Biochemist: A tyrosine sits amid the helices of this site on the target, a prevent-host-death family protein from Burkholderiales, and a 79-residue minibinder is built against it.

The target is: MQSFAVRDLRAHTGELVRNAEAGEYSVVSKHGKPLFVAVPFTDALLDAGVHVALADQMVLRGELSVAASAKMARQPYAHYLQHLSSQGYSVLDDAADAVEADLKTLEDLRGDTV

The starting binder is: HSIREALKMMSLEFLQEMFETIEKAIDEEVKKAKSKKDFLLRLLGVYREAMKKYQTPPQAEFAKKVIKDVGRDGLKAVN

Co-folded model of the target and the binder:
Amino acid sequence: MQSFAVRDLRAHTGELVRNAEAGEYSVVSKHGKPLFVAVPFTDALLDAGVHVALADQMVLRGELSVAASAKMARQPYAHYLQHLSSQGYSVLDDAADAVEADLKTLEDLRGDTV
Amino acid sequence: HSIREALKMMSLEFLQEMFETIEKAIDEEVKKAKSKKDFLLRLLGVYREAMKKYQTPPQAEFAKKVIKDVGRDGLKAVN
Repeated sequence: MQSFAVRDLRAHTGELVRNAEAGEYSVVSKHGKPLFVAVPFTDALLDAGVHVALADQMVLRGELSVAASAKMARQPYAHYLQHLSSQGYSVLDDAADAVEADLKTLEDLRGDTV
Repeated sequence: HSIREALKMMSLEFLQEMFETIEKAIDEEVKKAKSKKDFLLRLLGVYREAMKKYQTPPQAEFAKKVIKDVGRDGLKAVN
């Protein structure tokens, strides 16, 4: 996903088009805030819809949690997880032990053992 | 691995119910939290209750994933 400032958009129109033709998403920002996304008109968009296609990009890039991306996709969390699994995305391969280690570190802040 | 196993072993309806139960619990703790540190201690409580309730390995792994995902978002929401 590439980013352009709206004030420079006229100078980057050709690049925006080339990105879309290559299947790459472009974000146009104003004053550092995202204004709109140019989504390539691809079979992935037609098959899954824009909400799912964008959500997948956000979770794969680490921009959103799976839970937040499910909301962007307008899908129940469990349904969105099944979607990610069917696509073979590696984001589902996170070890649950890493979660437990993080929470165990937090337990040390309380002084509890477990 | 274990998330893919949970998806195979449990219905989507049950997994969604687990998610909603845990999300609601975390959202309530976000509302009550006085600081990020307070929220993390509250989140630990949510984790402990989930581990008591969801004892089979596929359930436990799914619950941990949900708590990590929603907990990180909740932490950002606390000032």

Structural biologist: That is the target's Tyr77, whose ring meets the binder's Phe19, Phe62 and Val66 while its hydroxyl can hydrogen-bond to the binder's Asp69. Nothing here has been made or assayed; all structures and binding effects are computed. Each change is to the binder, and the partners I name for it belong to the target.

Biochemist: If we make Val70Phe, do we lose affinity?

Structural biologist: Yes, predicted affinity falls. Valine only grazes Ala67, and the larger ring does no more. Some contacts form elsewhere, but the binder's Glu23 loses its salt bridge to Lys71, so the bulk may shift the fit.

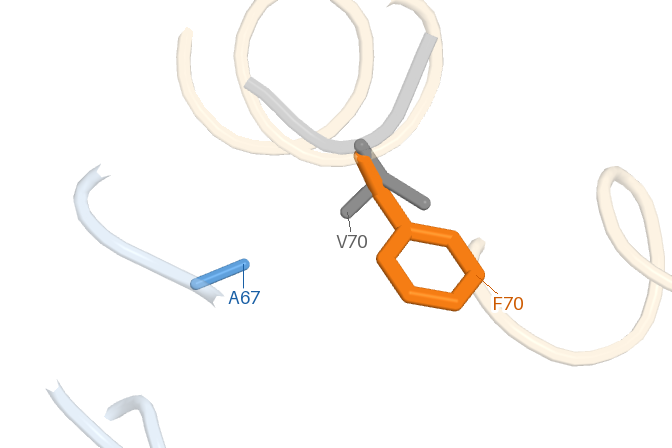
Val70Phe beside Ala67, with the old side chain gray, the new one orange and target residues blue. Each close-up shows one of several predicted models, with close polar atoms joined by dashes; a bond that most other predictions lack is treated as absent in the text.

Biochemist: Is Lys68Arg worth synthesizing for tighter binding?

Structural biologist: Probably not; predicted binding looks unchanged. Both side chains are long and positive, and both rest against Val99. The starting design remains the running best.

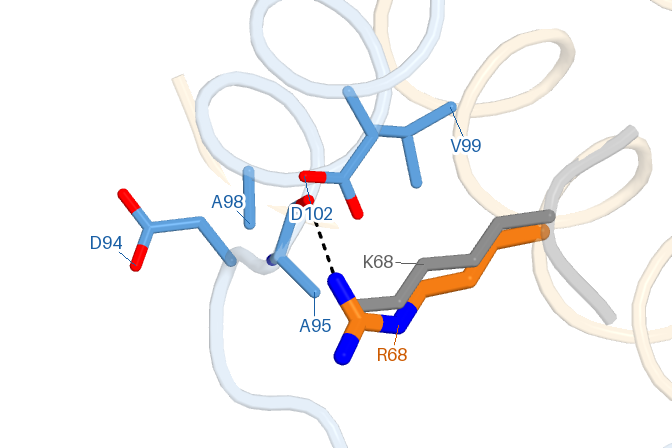
Lys68Arg with the target's Ala98, Val99 and Asp102.

Biochemist: Does binding survive Gln16Met, Leu44Ile and Gly45Ala intact?

Structural biologist: No, it is predicted to weaken. Met16 still touches Pro76 but lacks glutamine's amide, which hydrogen-bonds to the backbone of Tyr77 and Ala78. Ile44 trades Leu103 for Leu106, and position 45 has no lasting partner either way. The lost hydrogen bonds are a plausible cause, though the changes aren't separated.

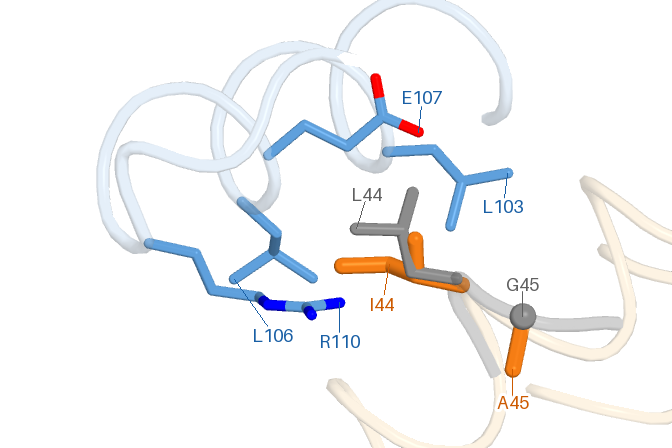
Leu44Ile and Gly45Ala with the target's Leu103, Leu106 and Glu107.

Biochemist: What is the net effect of Leu7Ile, Phe19Met and Leu44Met?

Structural biologist: A predicted loss in binding. Each keeps its partners: Leu81 and Gln82 for position 7, Tyr77 for 19, Leu103 and Glu107 for 44. The contacts don't explain it, though methionine may match Tyr77 less well than a flat ring does.

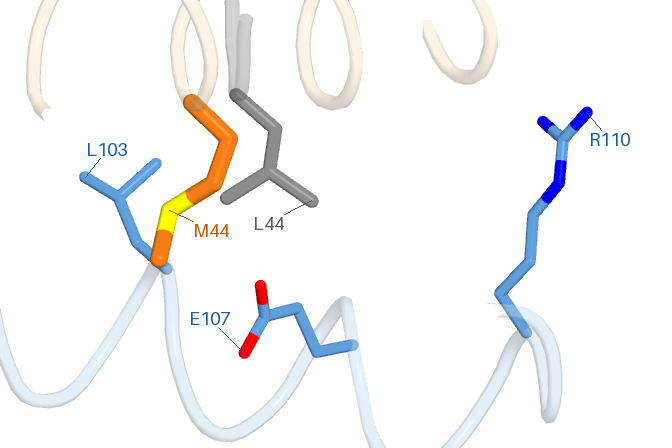
Leu44Met with the target's Leu103, Glu107 and Arg110.

Biochemist: Do we lose affinity with Leu12Thr, Phe19Asn and Arg48Tyr?

Structural biologist: Yes, the predicted loss is large, and the binder can't be placed reliably. In the running best, Leu12 lies against Ala78 and Gln82, Phe19 against Tyr77, and Arg48 pairs with Glu107. Swapping hydrophobic side chains for smaller polar ones may be costly, but I can't single out one change.

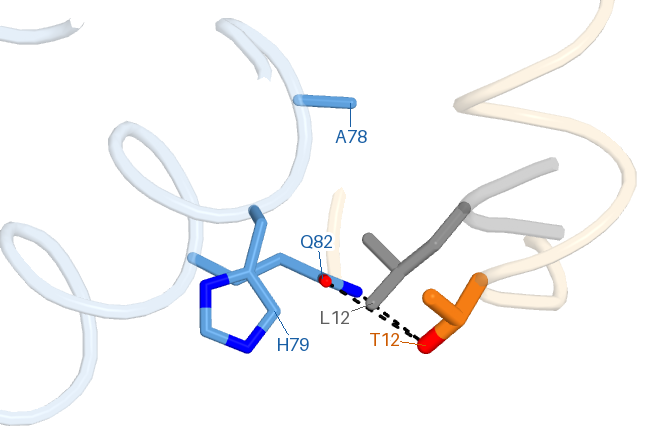
Leu12Thr with the target's Ala78, His79 and Gln82.

Biochemist: Is a design with Lys64Trp, Lys68Leu and Asp69Val worth making?

Structural biologist: No, it is predicted to bind far worse, and its modelled position is too uncertain to read. The originals offer a salt bridge from Lys64 to Glu100, contact between Lys68 and Val99, and Asp69's hydrogen bond to Tyr77. The replacements can't reproduce those polar pairings, which may be the trouble.

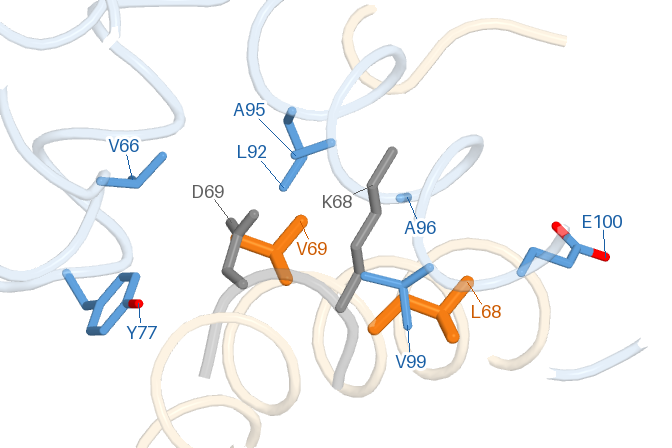
Asp69Val and Lys68Leu with the target's Tyr77, Val99 and Glu100.

Biochemist: Does binding hold up under Lys65Phe?

Structural biologist: Yes, and it is predicted to improve. Lysine merely brushes Val66, Tyr77 and Val91 of the target, whereas phenylalanine nestles among its Val66, Leu81, Leu92 and Ala95. That hydrophobic patch presumably welcomes a ring more than a charge. The binder's Asp69 also gains a hydrogen bond to the backbone of the target's Val66. This becomes the running best.

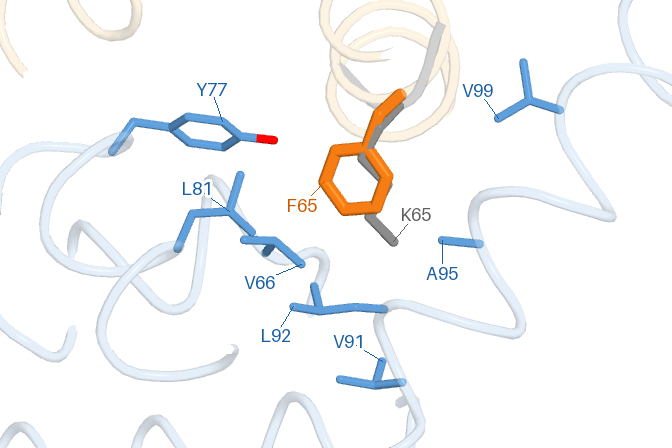
Lys65Phe with the target's Val66, Leu81, Leu92 and Ala95.

Biochemist: With Phe65 in place, what is the net effect of Lys68Arg?

Structural biologist: Essentially none is predicted, so lysine stays. Here it touches Ala98 and Val99 and forms a salt bridge with Asp102, while arginine keeps only Val99. The binder's Arg4 picks up Gly88, but the contacts don't clearly account for the tie.

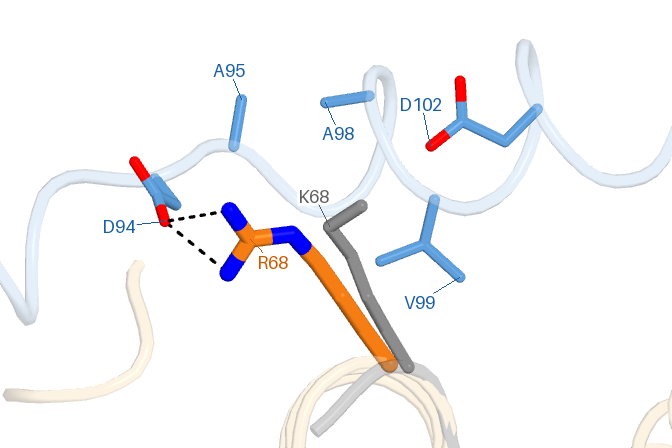
Lys68Arg with the target's Ala95, Ala98, Val99 and Asp102.

Biochemist: If we make Arg48Glu, Glu61Ala and Lys68Arg together, do we lose affinity?

Structural biologist: No, we are predicted to gain it. In the running best, Arg48 sits near the target's Arg110, positive against positive; glutamate turns that into a salt bridge. Position 61 has no lasting partner before or after, and Arg68 keeps lysine's partners. The binder's Lys37 also reaches Leu109, and its Tyr47 reaches Leu106. The charge reversal is a tempting explanation, though this design doesn't isolate it. All three changes carry forward.

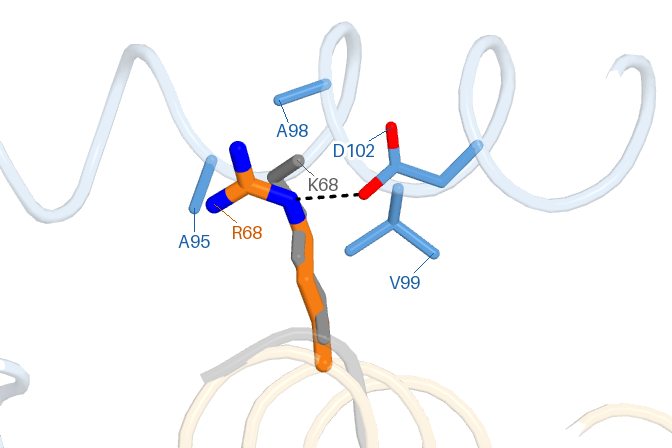
Lys68Arg with the target's Ala98, Val99 and Asp102.

Biochemist: Would Leu44Met alone be worth synthesizing?

Structural biologist: No, it is expected to bind less tightly. Leucine fits against Leu106, Glu107 and Arg110. Methionine lets go of Arg110, and the binder's Tyr47 loses Leu106. Leucine's branched shape may fill this space better than a flexible chain.

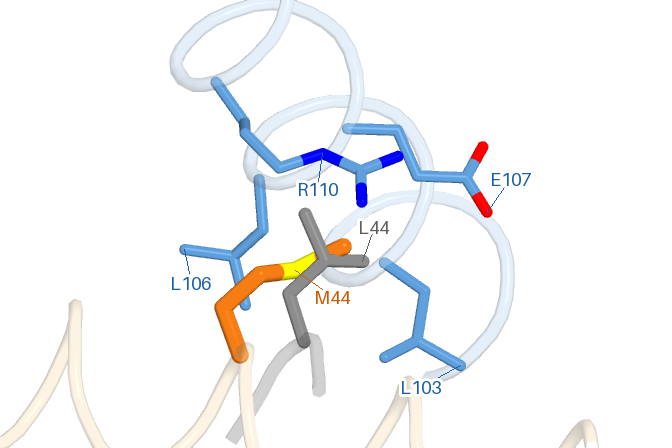
Leu44Met with the target's Leu106, Glu107 and Arg110.

Biochemist: Does binding survive the reversion Glu48Arg intact?

Structural biologist: No, it weakens in the prediction. The salt bridge to Arg110 gives way to neighboring positive charges, and the binder's Lys37 and Tyr47 lose Leu109 and Leu106, respectively. This isolates position 48 and supports glutamate's part in the earlier gain.

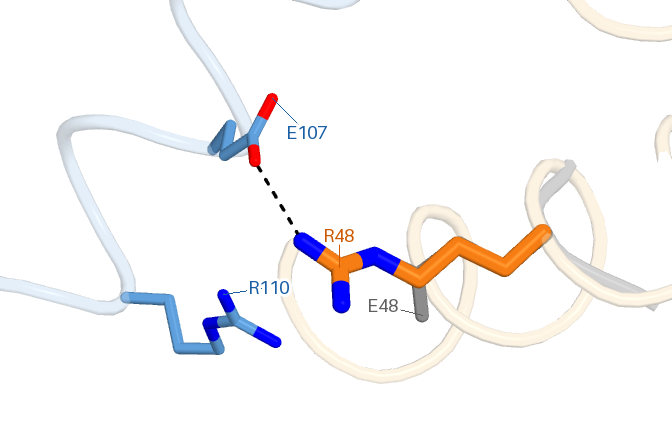
Glu48Arg with the target's Glu107 and Arg110.

Biochemist: What does Lys37Asp do to binding overall?

Structural biologist: It gives a predicted net loss. Lysine lies against Leu109, presumably using its long hydrocarbon stem, while the short aspartate finds no lasting partner. The binder's Leu41 also loses Leu109, and its Tyr47 loses Leu106.

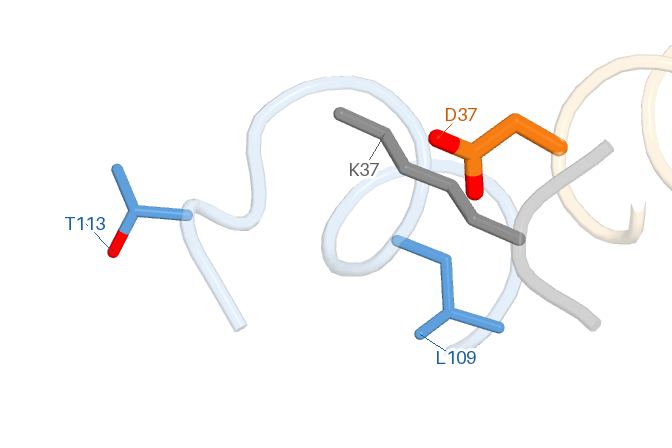
Lys37Asp with the target's Leu109 and Thr113.

Biochemist: Does Glu48Leu cost us affinity?

Structural biologist: Yes, computed affinity falls. Leucine only skims Arg110, with no salt bridge, and the binder's Lys37, Leu41 and Tyr47 lose contacts with Leu109 or Leu106. Avoiding repulsion therefore seems insufficient; the attraction itself appears to matter.

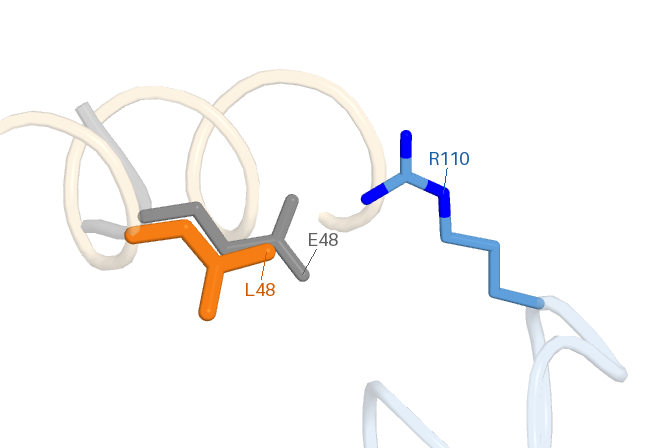
Glu48Leu with the target's Arg110.

Biochemist: Should Ile3Tyr, Lys37Ile and Glu48Ala be synthesized together if I want tighter binding?

Structural biologist: No, that design is predicted to bind worse. Position 3 moves from Leu92 to Leu81, Ile37 no longer reaches Leu109, and Ala48 gives up Arg110. The binder's Arg4 also loses its hydrogen bonds to Ser85, despite some new hydrophobic contacts elsewhere. This fits the earlier losses at 37 and 48, leaving the tyrosine's own effect unknown.

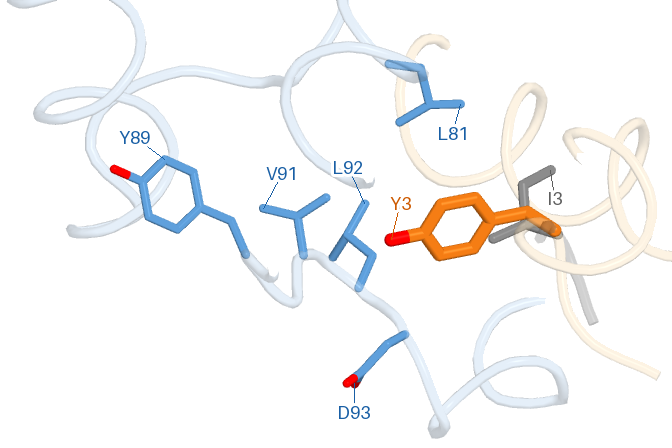
Ile3Tyr with the target's Leu81, Tyr89 and Leu92.

Biochemist: Does binding come through Phe65Ser, Val66Ile and Arg72Pro intact?

Structural biologist: No, it is expected to weaken. Ser65 hydrogen-bonds to Asp94 but vacates the hydrophobic patch. Ile66 still touches Tyr77, while Pro72 loses arginine's hydrogen bond to the backbone of Gly62 and may strain its helix. The binder's Asp69 and Arg4 also lose their bonds to Tyr77 and Ser85, respectively. Removing the ring probably contributes, but it isn't the only suspect.

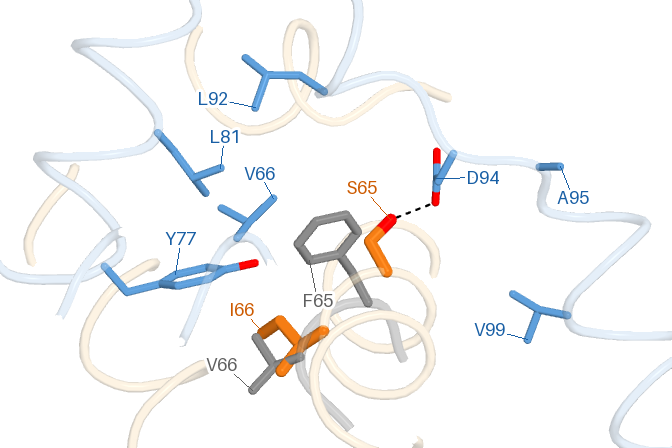
Phe65Ser and Val66Ile with the target's Tyr77, Leu81, Leu92 and Asp94.

Biochemist: What is the net effect of altering the running best with Leu44Ala?

Structural biologist: A net loss in predicted binding. Alanine retains Leu106 and Arg110 but not Glu107, and the binder's Lys37 and Tyr47 slip off Leu109 and Leu106. Since methionine is also predicted to do worse, both size and shape seem to count here.

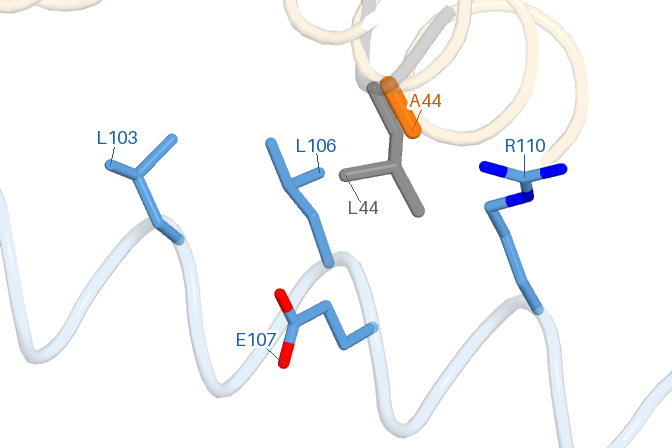
Leu44Ala with the target's Leu106, Glu107 and Arg110.

Biochemist: Which design is best overall?

Structural biologist: The one carrying Arg48Glu, Glu61Ala, Lys65Phe and Lys68Arg. It is predicted to bind far better than the start, with a confidently modelled interface.

Its sequence is: HSIREALKMMSLEFLQEMFETIEKAIDEEVKKAKSKKDFLLRLLGVYEEAMKKYQTPPQAAFAKFVIRDVGRDGLKAVN

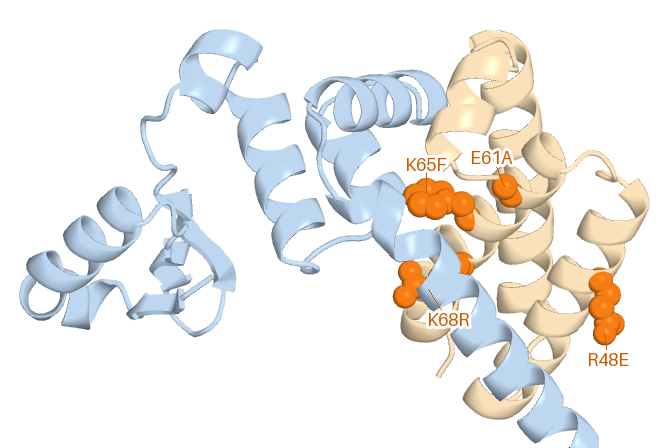
The final complex, with the target pale blue, the binder pale orange and side chains that differ from the start as orange spheres.

Biochemist: So what does this target want from a binder?

Structural biologist: The predictions favor an aromatic ring at binder position 65, against the target's Val66, Leu81, Leu92 and Ala95, and a negative charge at 48 facing Arg110. They favor leucine at 44 and a long side chain such as lysine at 37, along the helix bearing Leu106 and Leu109. At 68, lysine and arginine fare about equally.

Around the target's Tyr77, the best model keeps the binder's hydrophobic Phe19, Phe62 and Val66, with hydrogen bonds from Gln16 and Asp69. Binder residues Arg4, Glu23 and Lys64 pair with Asp93, Lys71 and Glu100, respectively. These positions are varied only in groups or not at all, so their individual worth is less certain.

The predictions argue against arginine or leucine at 48, aspartate at 37, methionine or alanine at 44, and phenylalanine at 70. They also discourage combinations that make the hydrophobic contacts polar or strip out the polar pairings beside them.